The target, a colicin immunity domain-containing protein from Pseudomonas: MSEVVLSYVALIESYLCGKYTLNKFVEMFFCQFKNESRVLPEDVYLVLDELFGNLDAFTENEDLLRDDSDYYLSAKQVDHCIRRAFESLEKYIVC

The starting binder, a 113-residue nanobody: QVQLQESGGGLVQPGGSLRLSCAASGTDVDENGMGWYRQAPGKERELVASIKGYRLTNYAESVEGRFTISRDNVKNTLYLQMNSLKPEDTAMYYCRDRKDGSWGQGTQVTVSS

This is the structural model for those sequences.
């Protein structure tokens, strides 16, 4: 079991259980992933990188969401992205 | 403050190639999502290519296989390599930083014989 995968799963769980707001989760995820120096399996990296890109596209600005929906994501859309990433990472958790 | 400066546009024959550059300051091109948009006369601005995350890219169907987005974090510059250009690619091309949604002034690309 990779410690690094468990750390990302634990971070996502903090959001899913309500310990972190969406904005706090985004802040914590960016901090961890942008500074990540540990070796990640390629499939895990791609899941996290997709999540990173989707969280980076998150905005609360309704004008941007309306005017550039192909580029920006709402809070509801990024919630789905987080849940999808969690499901993908769970497959790497081995007892 | 994010500042973006596009360059590399010009007049080119159909089938030709151009490489657009977007020099950025106030943001790191390798840490924030970035994209290229274009606007033809009488049309709405459309997303052409974007970098999502560190390694994932996305392209409009009309340019897939012909255009390549890339970046150089040493020069803090975003690129758009445009190959096999067609008259319908004629437009003003803009880069955009996702951080605050800022636009540059754009660079004109004209594909005409």
């Amino acid at each position: 079991m990779s410690e690094v995968v468990l750390s990302y799963v634990a971070l996502i769980e903090s959001y899913l259980c309500g310990k972190y707001t969406l904005n706090k989760f985004v802040e914590m995820f960016f901090c961890q992933f942008k500074n990540e120096s540990r070796v990640l399996p390629e499939d895990v990296y791609l899941v996290l990188d997709e999540l990173f890109g989707n969280l980076d596209a998150f905005t609360e600005n309704e004008d941007l969401l309306r005017d550039d929906s192909d580029y920006y994501l709402s809070a509801k859309q990024v919630d789905h992205c987080i849940r999808r990433a969690f499901e993908s990472l769970e497959k790497y958790i081995v007892c | 403050q994010v500042q973006l400066q596009e360059s590399g546009g010009g007049l080119v024959q159909p089938g030709g190639s151009l490489r657009l550059s977007c020099a950025a300051s106030g943001t790191d091109v390798d840490e924030n999502g970035m994209g290229w948009y274009r606007q033809a006369p009488g049309k709405e601005r459309e997303l052409v290519a974007s970098i999502k995350g560190y390694r994932l890219t996305n392209y409009a169907e009309s340019v897939e296989g012909r255009f390549t987005i890339s970046r150089d974090n040493v020069k803090n510059t975003l690129y758009l390599q445009m190959n096999s250009l067609k008259p319908e690619d004629t437009a003003m091309y803009y880069c955009r930083d996702r951080k605050d949604g800022s636009w540059g002034q754009g660079t004109q690309v004209t594909v005409s014989s």

The site was largely helical, taking in target F33 and K34 and much of the stretch from E42 to L64, with loop residues F58, D68, Y71 and Y72 alongside. Nanobody numbering is simply sequential. All structures and binding effects here were computed, not measured, and may be mistaken.

The first round changed binder G53 in CDR2 to phenylalanine, and predicted binding was weaker. Neither version could be placed on the target with confidence, so there were no contacts to explain the result. The starting design remained the current lead.

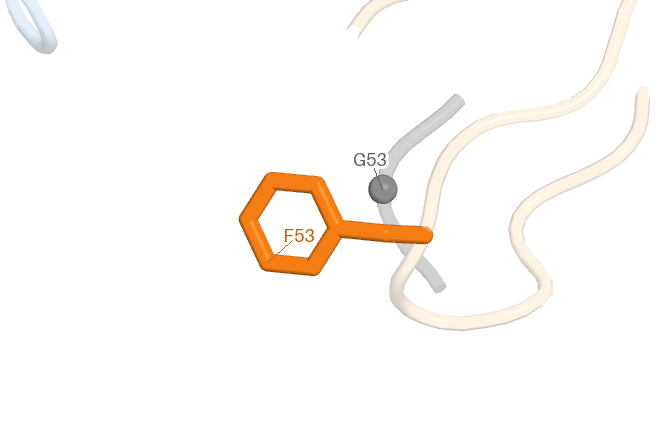
G53F, with the old binder overlaid on the new pose, the old residue gray and the new orange; no target residue, otherwise blue, is near enough to show. The close-ups each come from a single predicted structure, whose polar contacts are dashed; the description keeps to bonds found in a majority of the models.

E31Y, in CDR1, increased predicted affinity greatly. A well-defined pose appeared, with the tyrosine hydrogen bonding to target K34 and lying against K34, F52 and D56. The glutamate may have been repelled by that aspartate, whereas a large ring could cover the phenylalanine and still offer a polar group. This became the current lead.

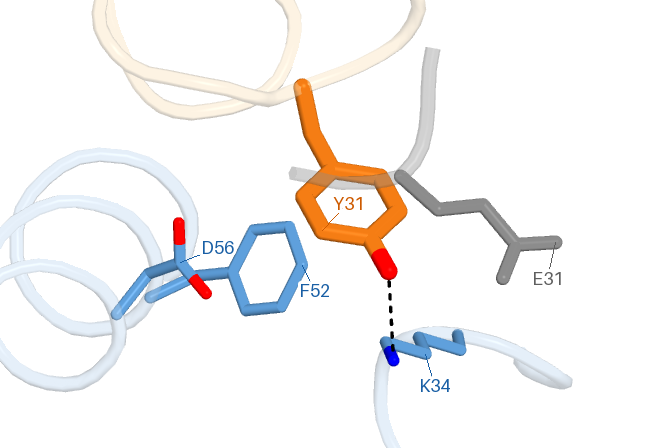
E31Y with target K34, F52 and D56.

Next door, N32H left predicted binding essentially unchanged. The asparagine had only grazed target D56, while the histidine rested against it and made a hydrogen bond. Backbone bonds from binder G33 and K99 to target Y71 and Y72 were lost, perhaps offsetting the gain, and the change was not kept.

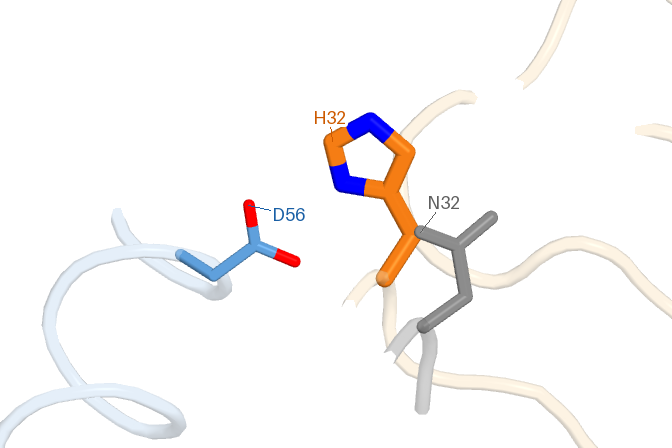
N32H with target D56.

The next round combined N32H with L56T in CDR2 and G101L in CDR3, and was predicted to stabilize the complex. Histidine this time only skimmed target D56. Threonine preserved the leucine's backbone bond to target D49 and added hydrogen bonds to D49 and the E50 backbone, as suits a hydroxyl beside acidic residues. Binder L101 reached target L64, where glycine had merely brushed Y72. Binder D30 also gained a salt bridge to target K34, as Y31 let go of it. No single change could take the credit, and all three entered the current lead.

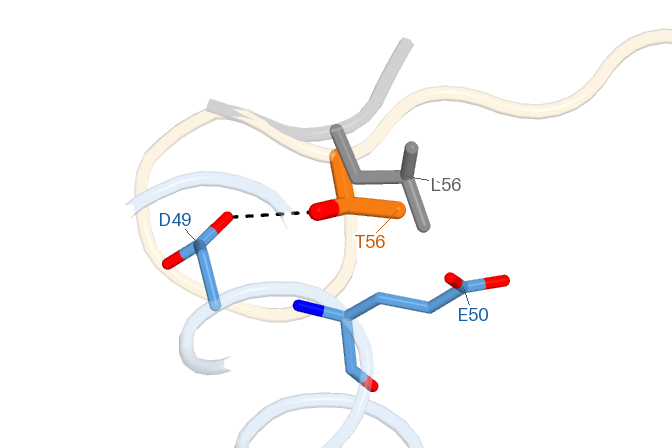
L56T with target D49 and E50.

With Y54L in CDR2, predicted affinity decreased. The tyrosine had nestled against target F33 and F52; leucine kept the backbone bond to target D49 but leaned on Y45 instead. Leaving that aromatic patch was the likely cost, and the tyrosine stayed.

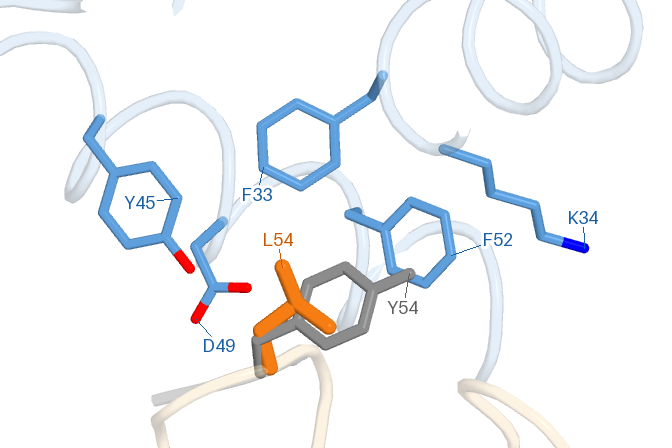
Y54L with target F33, K34, Y45, D49 and F52.

Y54I was predicted to weaken binding severely, and no reliable pose remained. Taken with the leucine, this suggested that hydrophobicity alone was insufficient and that the target's phenylalanines favored a broad, flat ring. Isoleucine's branching near the backbone may have made matters worse.

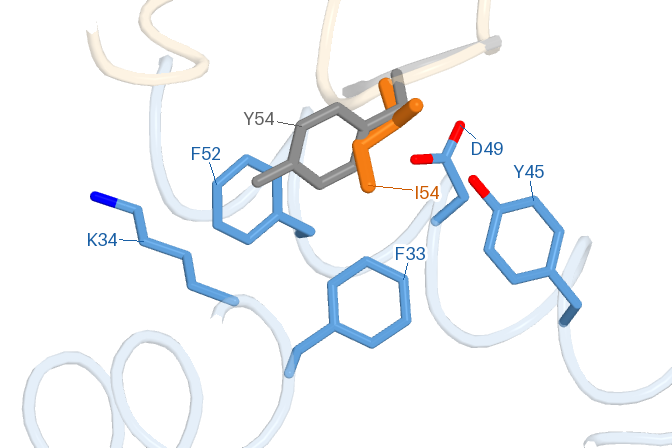
Y54I with target F33, K34, Y45, D49 and F52.

Back in CDR1, G33V made predicted binding much weaker. The glycine had bonded through its backbone to target D56 and Y71, and with valine the pose became uncertain. Such a close approach probably left little room for a side chain. The change was dropped.

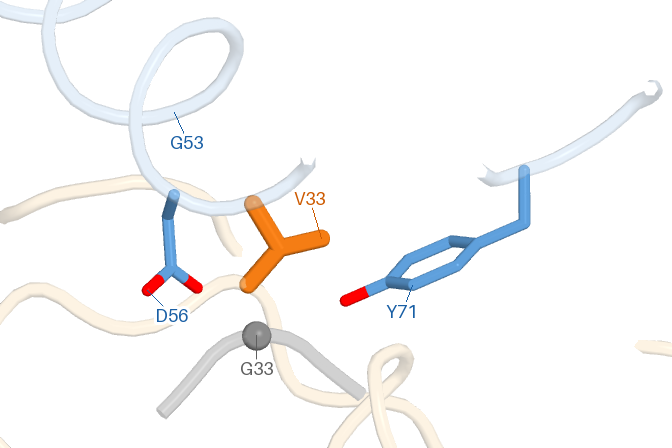
G33V with target G53, D56 and Y71.

K52R, in CDR2, made no appreciable difference to predicted affinity. Like lysine, arginine lay along target G53, A57 and Y71 and bonded to the Y71 backbone. It added a hydrogen bond to target N54, while binder G33 lost its bond to Y71. Either long, basic side chain seemed to serve, and lysine was retained.

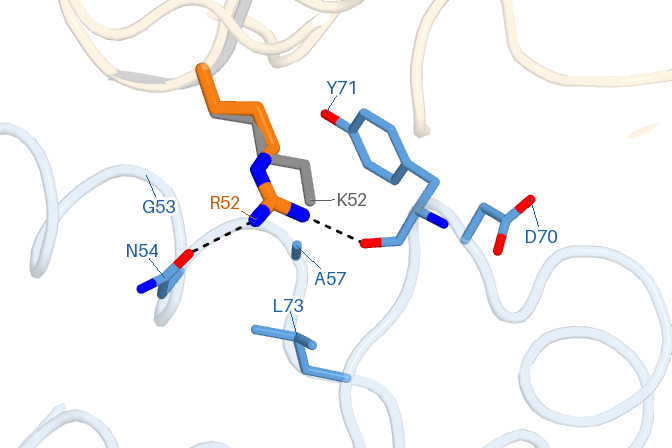
K52R with target G53, N54, A57, D70, Y71 and L73.

Together, Y31L, K52R and T56L were predicted to destabilize the complex substantially. Binder L31 found no stable partner where tyrosine had met target F52. Binder L56 still touched target E50 but lacked the threonine's hydrogen bonds, and the salt bridge from binder D30 disappeared. Since K52R alone had been neutral, suspicion fell on the leucines, though their effects could not be separated. The set was discarded.

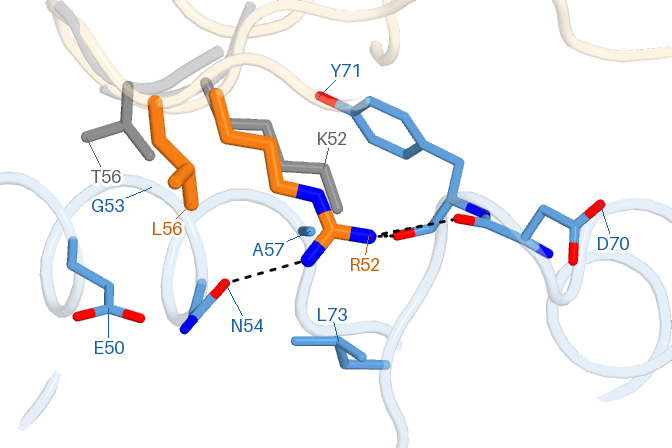
K52R and T56L with target E50, G53, N54, A57, D70, Y71 and L73.

Predicted binding was weaker with G33W. Tryptophan settled against target Y71, but the glycine's backbone bonds to D56 and Y71 were gone, as was the salt bridge from binder D30. The ring contact may explain why it cost less than valine, yet both results argued for glycine, which stayed.

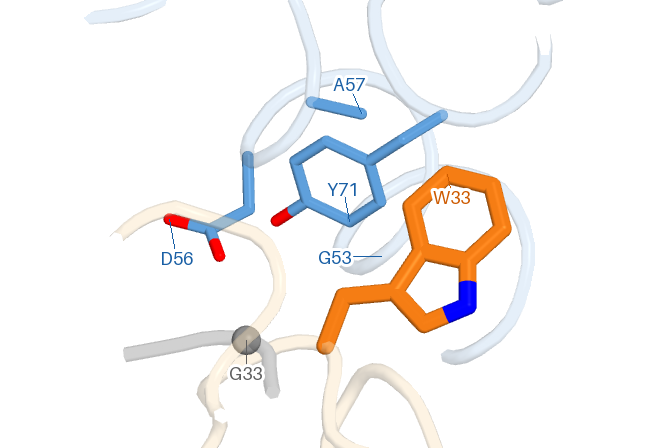
G33W with target G53, D56, A57 and Y71.

In CDR3, R98T had little effect on predicted binding and was not adopted. Arginine had formed a salt bridge with target D56, bonded to its backbone and lain against D56, Y71 and Y72. Threonine kept only the Y71 contact and a backbone bond to Y72, so the salt bridge was apparently worth less than it looked.

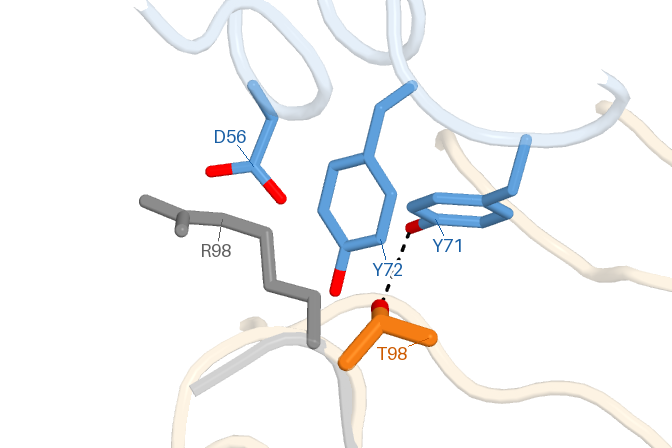
R98T with target D56, Y71 and Y72.

R98M likewise left predicted affinity about level. Methionine touched target Y71 and Y72 and kept the same backbone bond, while binder K99 took over the salt bridge to target D56. The position seemed tolerant, perhaps because its backbone did much of the work. Arginine remained.

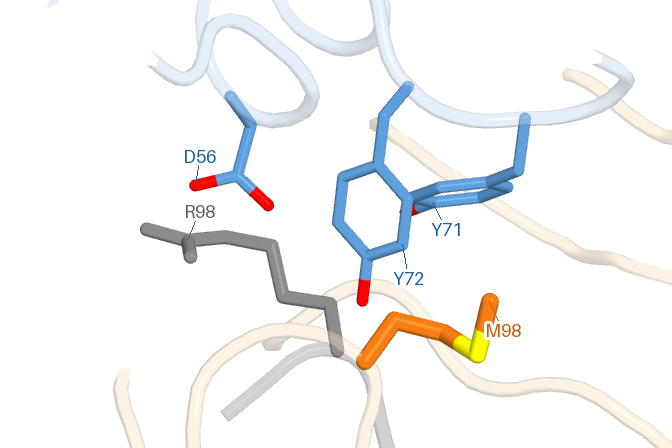
R98M with target D56, Y71 and Y72.

The combination of Y31N, K52R and R98K was predicted to weaken binding. Binder N31 lost the tyrosine's hold on target F52, R52 behaved much as before, and K98 stayed against target Y71 and Y72 without engaging D56. Binder D30 again lost its salt bridge. Given the tolerance seen at binder positions 52 and 98, the missing ring was the likeliest cause, though it was not tested alone. The current lead stood.

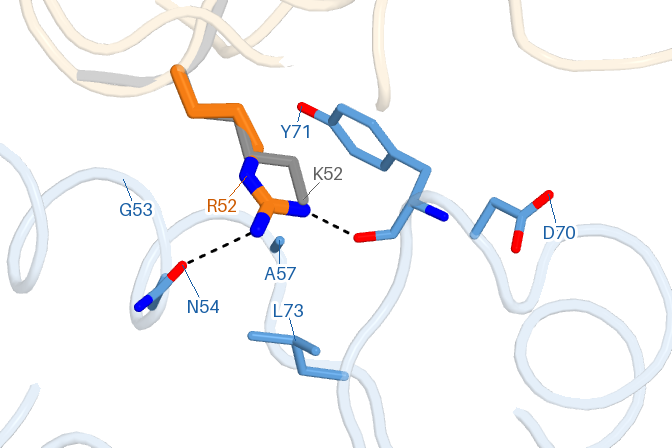
K52R with target G53, N54, A57, D70, Y71 and L73.

T57L, in CDR2, increased predicted affinity. Neither residue made lasting contact with the target, so any effect was presumably indirect. Binder Y31 gained a backbone bond to target K34, H32 settled against target D56, and K52 bonded to target N54, while binder G33 and Y37 lost bonds to target Y71 and D68. These shifts did not clearly explain the gain, but the design became the current lead.

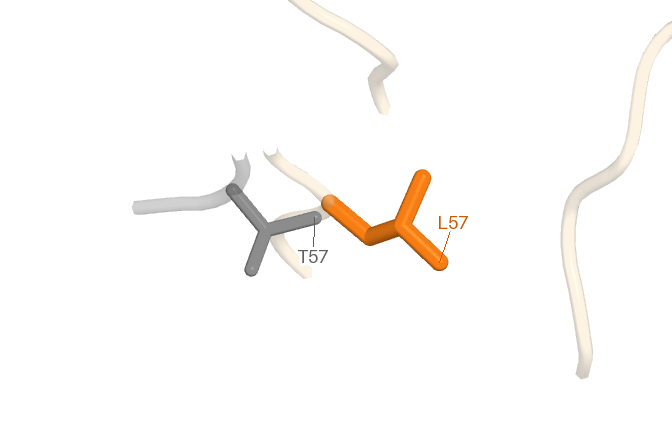
T57L, with no target residue close enough to draw.

A round with Y31E, G53A and L101F gave far weaker predicted binding and no trustworthy pose. Binder Y31 had met target K34 and F52, L101 had met target L64, and the glycine had sat just within reach of target D49, F52 and G53. Undoing the earlier E31Y could plausibly account for the loss, so little could be concluded about the other two changes. None was kept.

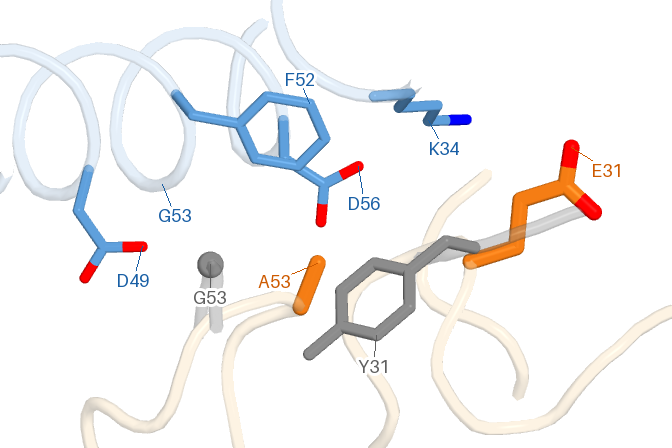
Y31E and G53A with target K34, D49, F52, G53 and D56.

Predicted binding hardly moved with N58K in CDR2. The asparagine had no consistent partner, and lysine only brushed target D70. An opposite charge at the rim seemed to offer little, and the change was set aside.

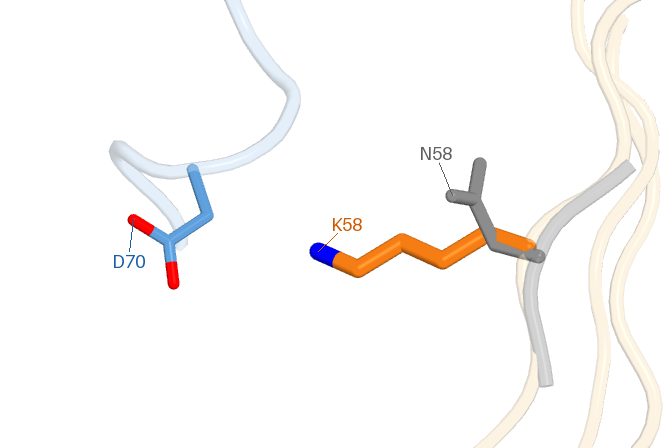
N58K with target D70.

H32L sharply decreased predicted affinity and was rejected. Histidine had rested on target D56, but leucine turned to target F52, while binder Y31 lost its contacts with F52 and K34 and binder D30 lost its salt bridge. The leucine may have competed with the tyrosine for the same hydrophobic surface. Asparagine and histidine, both polar, had been interchangeable beside the aspartate.

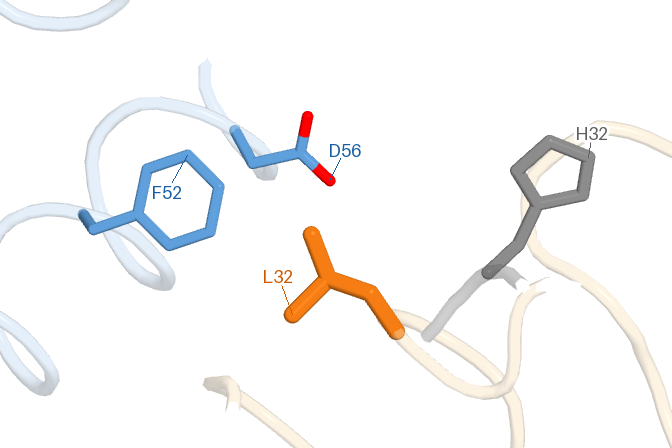
H32L with target F52 and D56, the old binder overlaid on the new pose.

L101S was predicted to destabilize the complex markedly. Leucine had made a nonpolar contact with target L64, which the small, polar serine could not replace, and binder D30, Y31 and H32 also lost contacts. As the only change, it suggested that this leucine mattered and had contributed when it first arrived in combination.

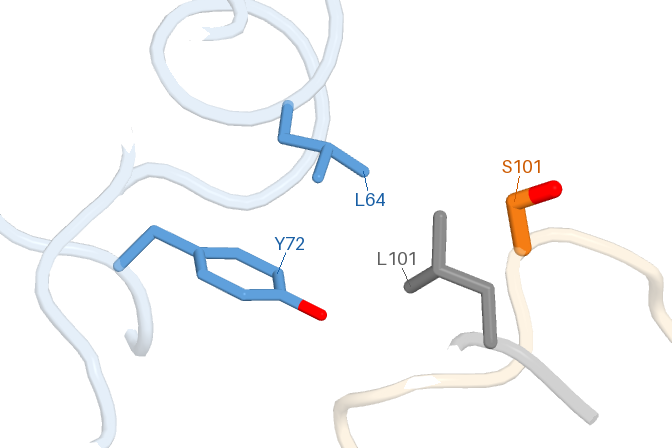
L101S with target L64 and Y72.

The best design overall carried E31Y, N32H, L56T, T57L and G101L, with a confidently modelled interface and much stronger predicted binding than the start: QVQLQESGGGLVQPGGSLRLSCAASGTDVDYHGMGWYRQAPGKERELVASIKGYRTLNYAESVEGRFTISRDNVKNTLYLQMNSLKPEDTAMYYCRDRKDLSWGQGTQVTVSS

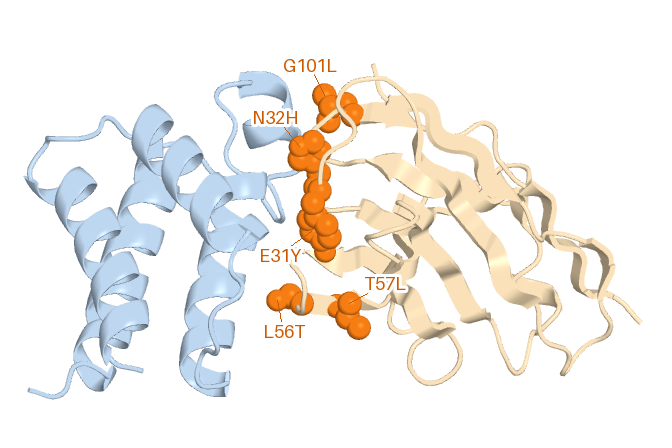
The final complex, with the target pale blue, the binder pale orange and side chains that differ from the start as orange spheres.

For this target, the predictions favor aromatic rings at binder positions 31 and 54, covering target F52 and F33, and a leucine at 101 against target L64. Beside target D56, they favor a polar residue at binder 32 and glycine at 33. Leucine at binder 57 helped for unclear reasons, while the case for threonine at 56 rests only on combined changes.

Charged residues completed the modelled interface, with binder D30, R55 and R98 pairing with target K34, E42 and D68, and binder K99 bonding to the target backbone at D56 and F58. Of these, only 98 was varied, and it accepted threonine or methionine, much as 52 accepted arginine and 58 lysine. The predictions argue against replacing either tyrosine with an aliphatic or small polar residue, crowding position 33, making 32 hydrophobic, or putting a small polar side chain at 101.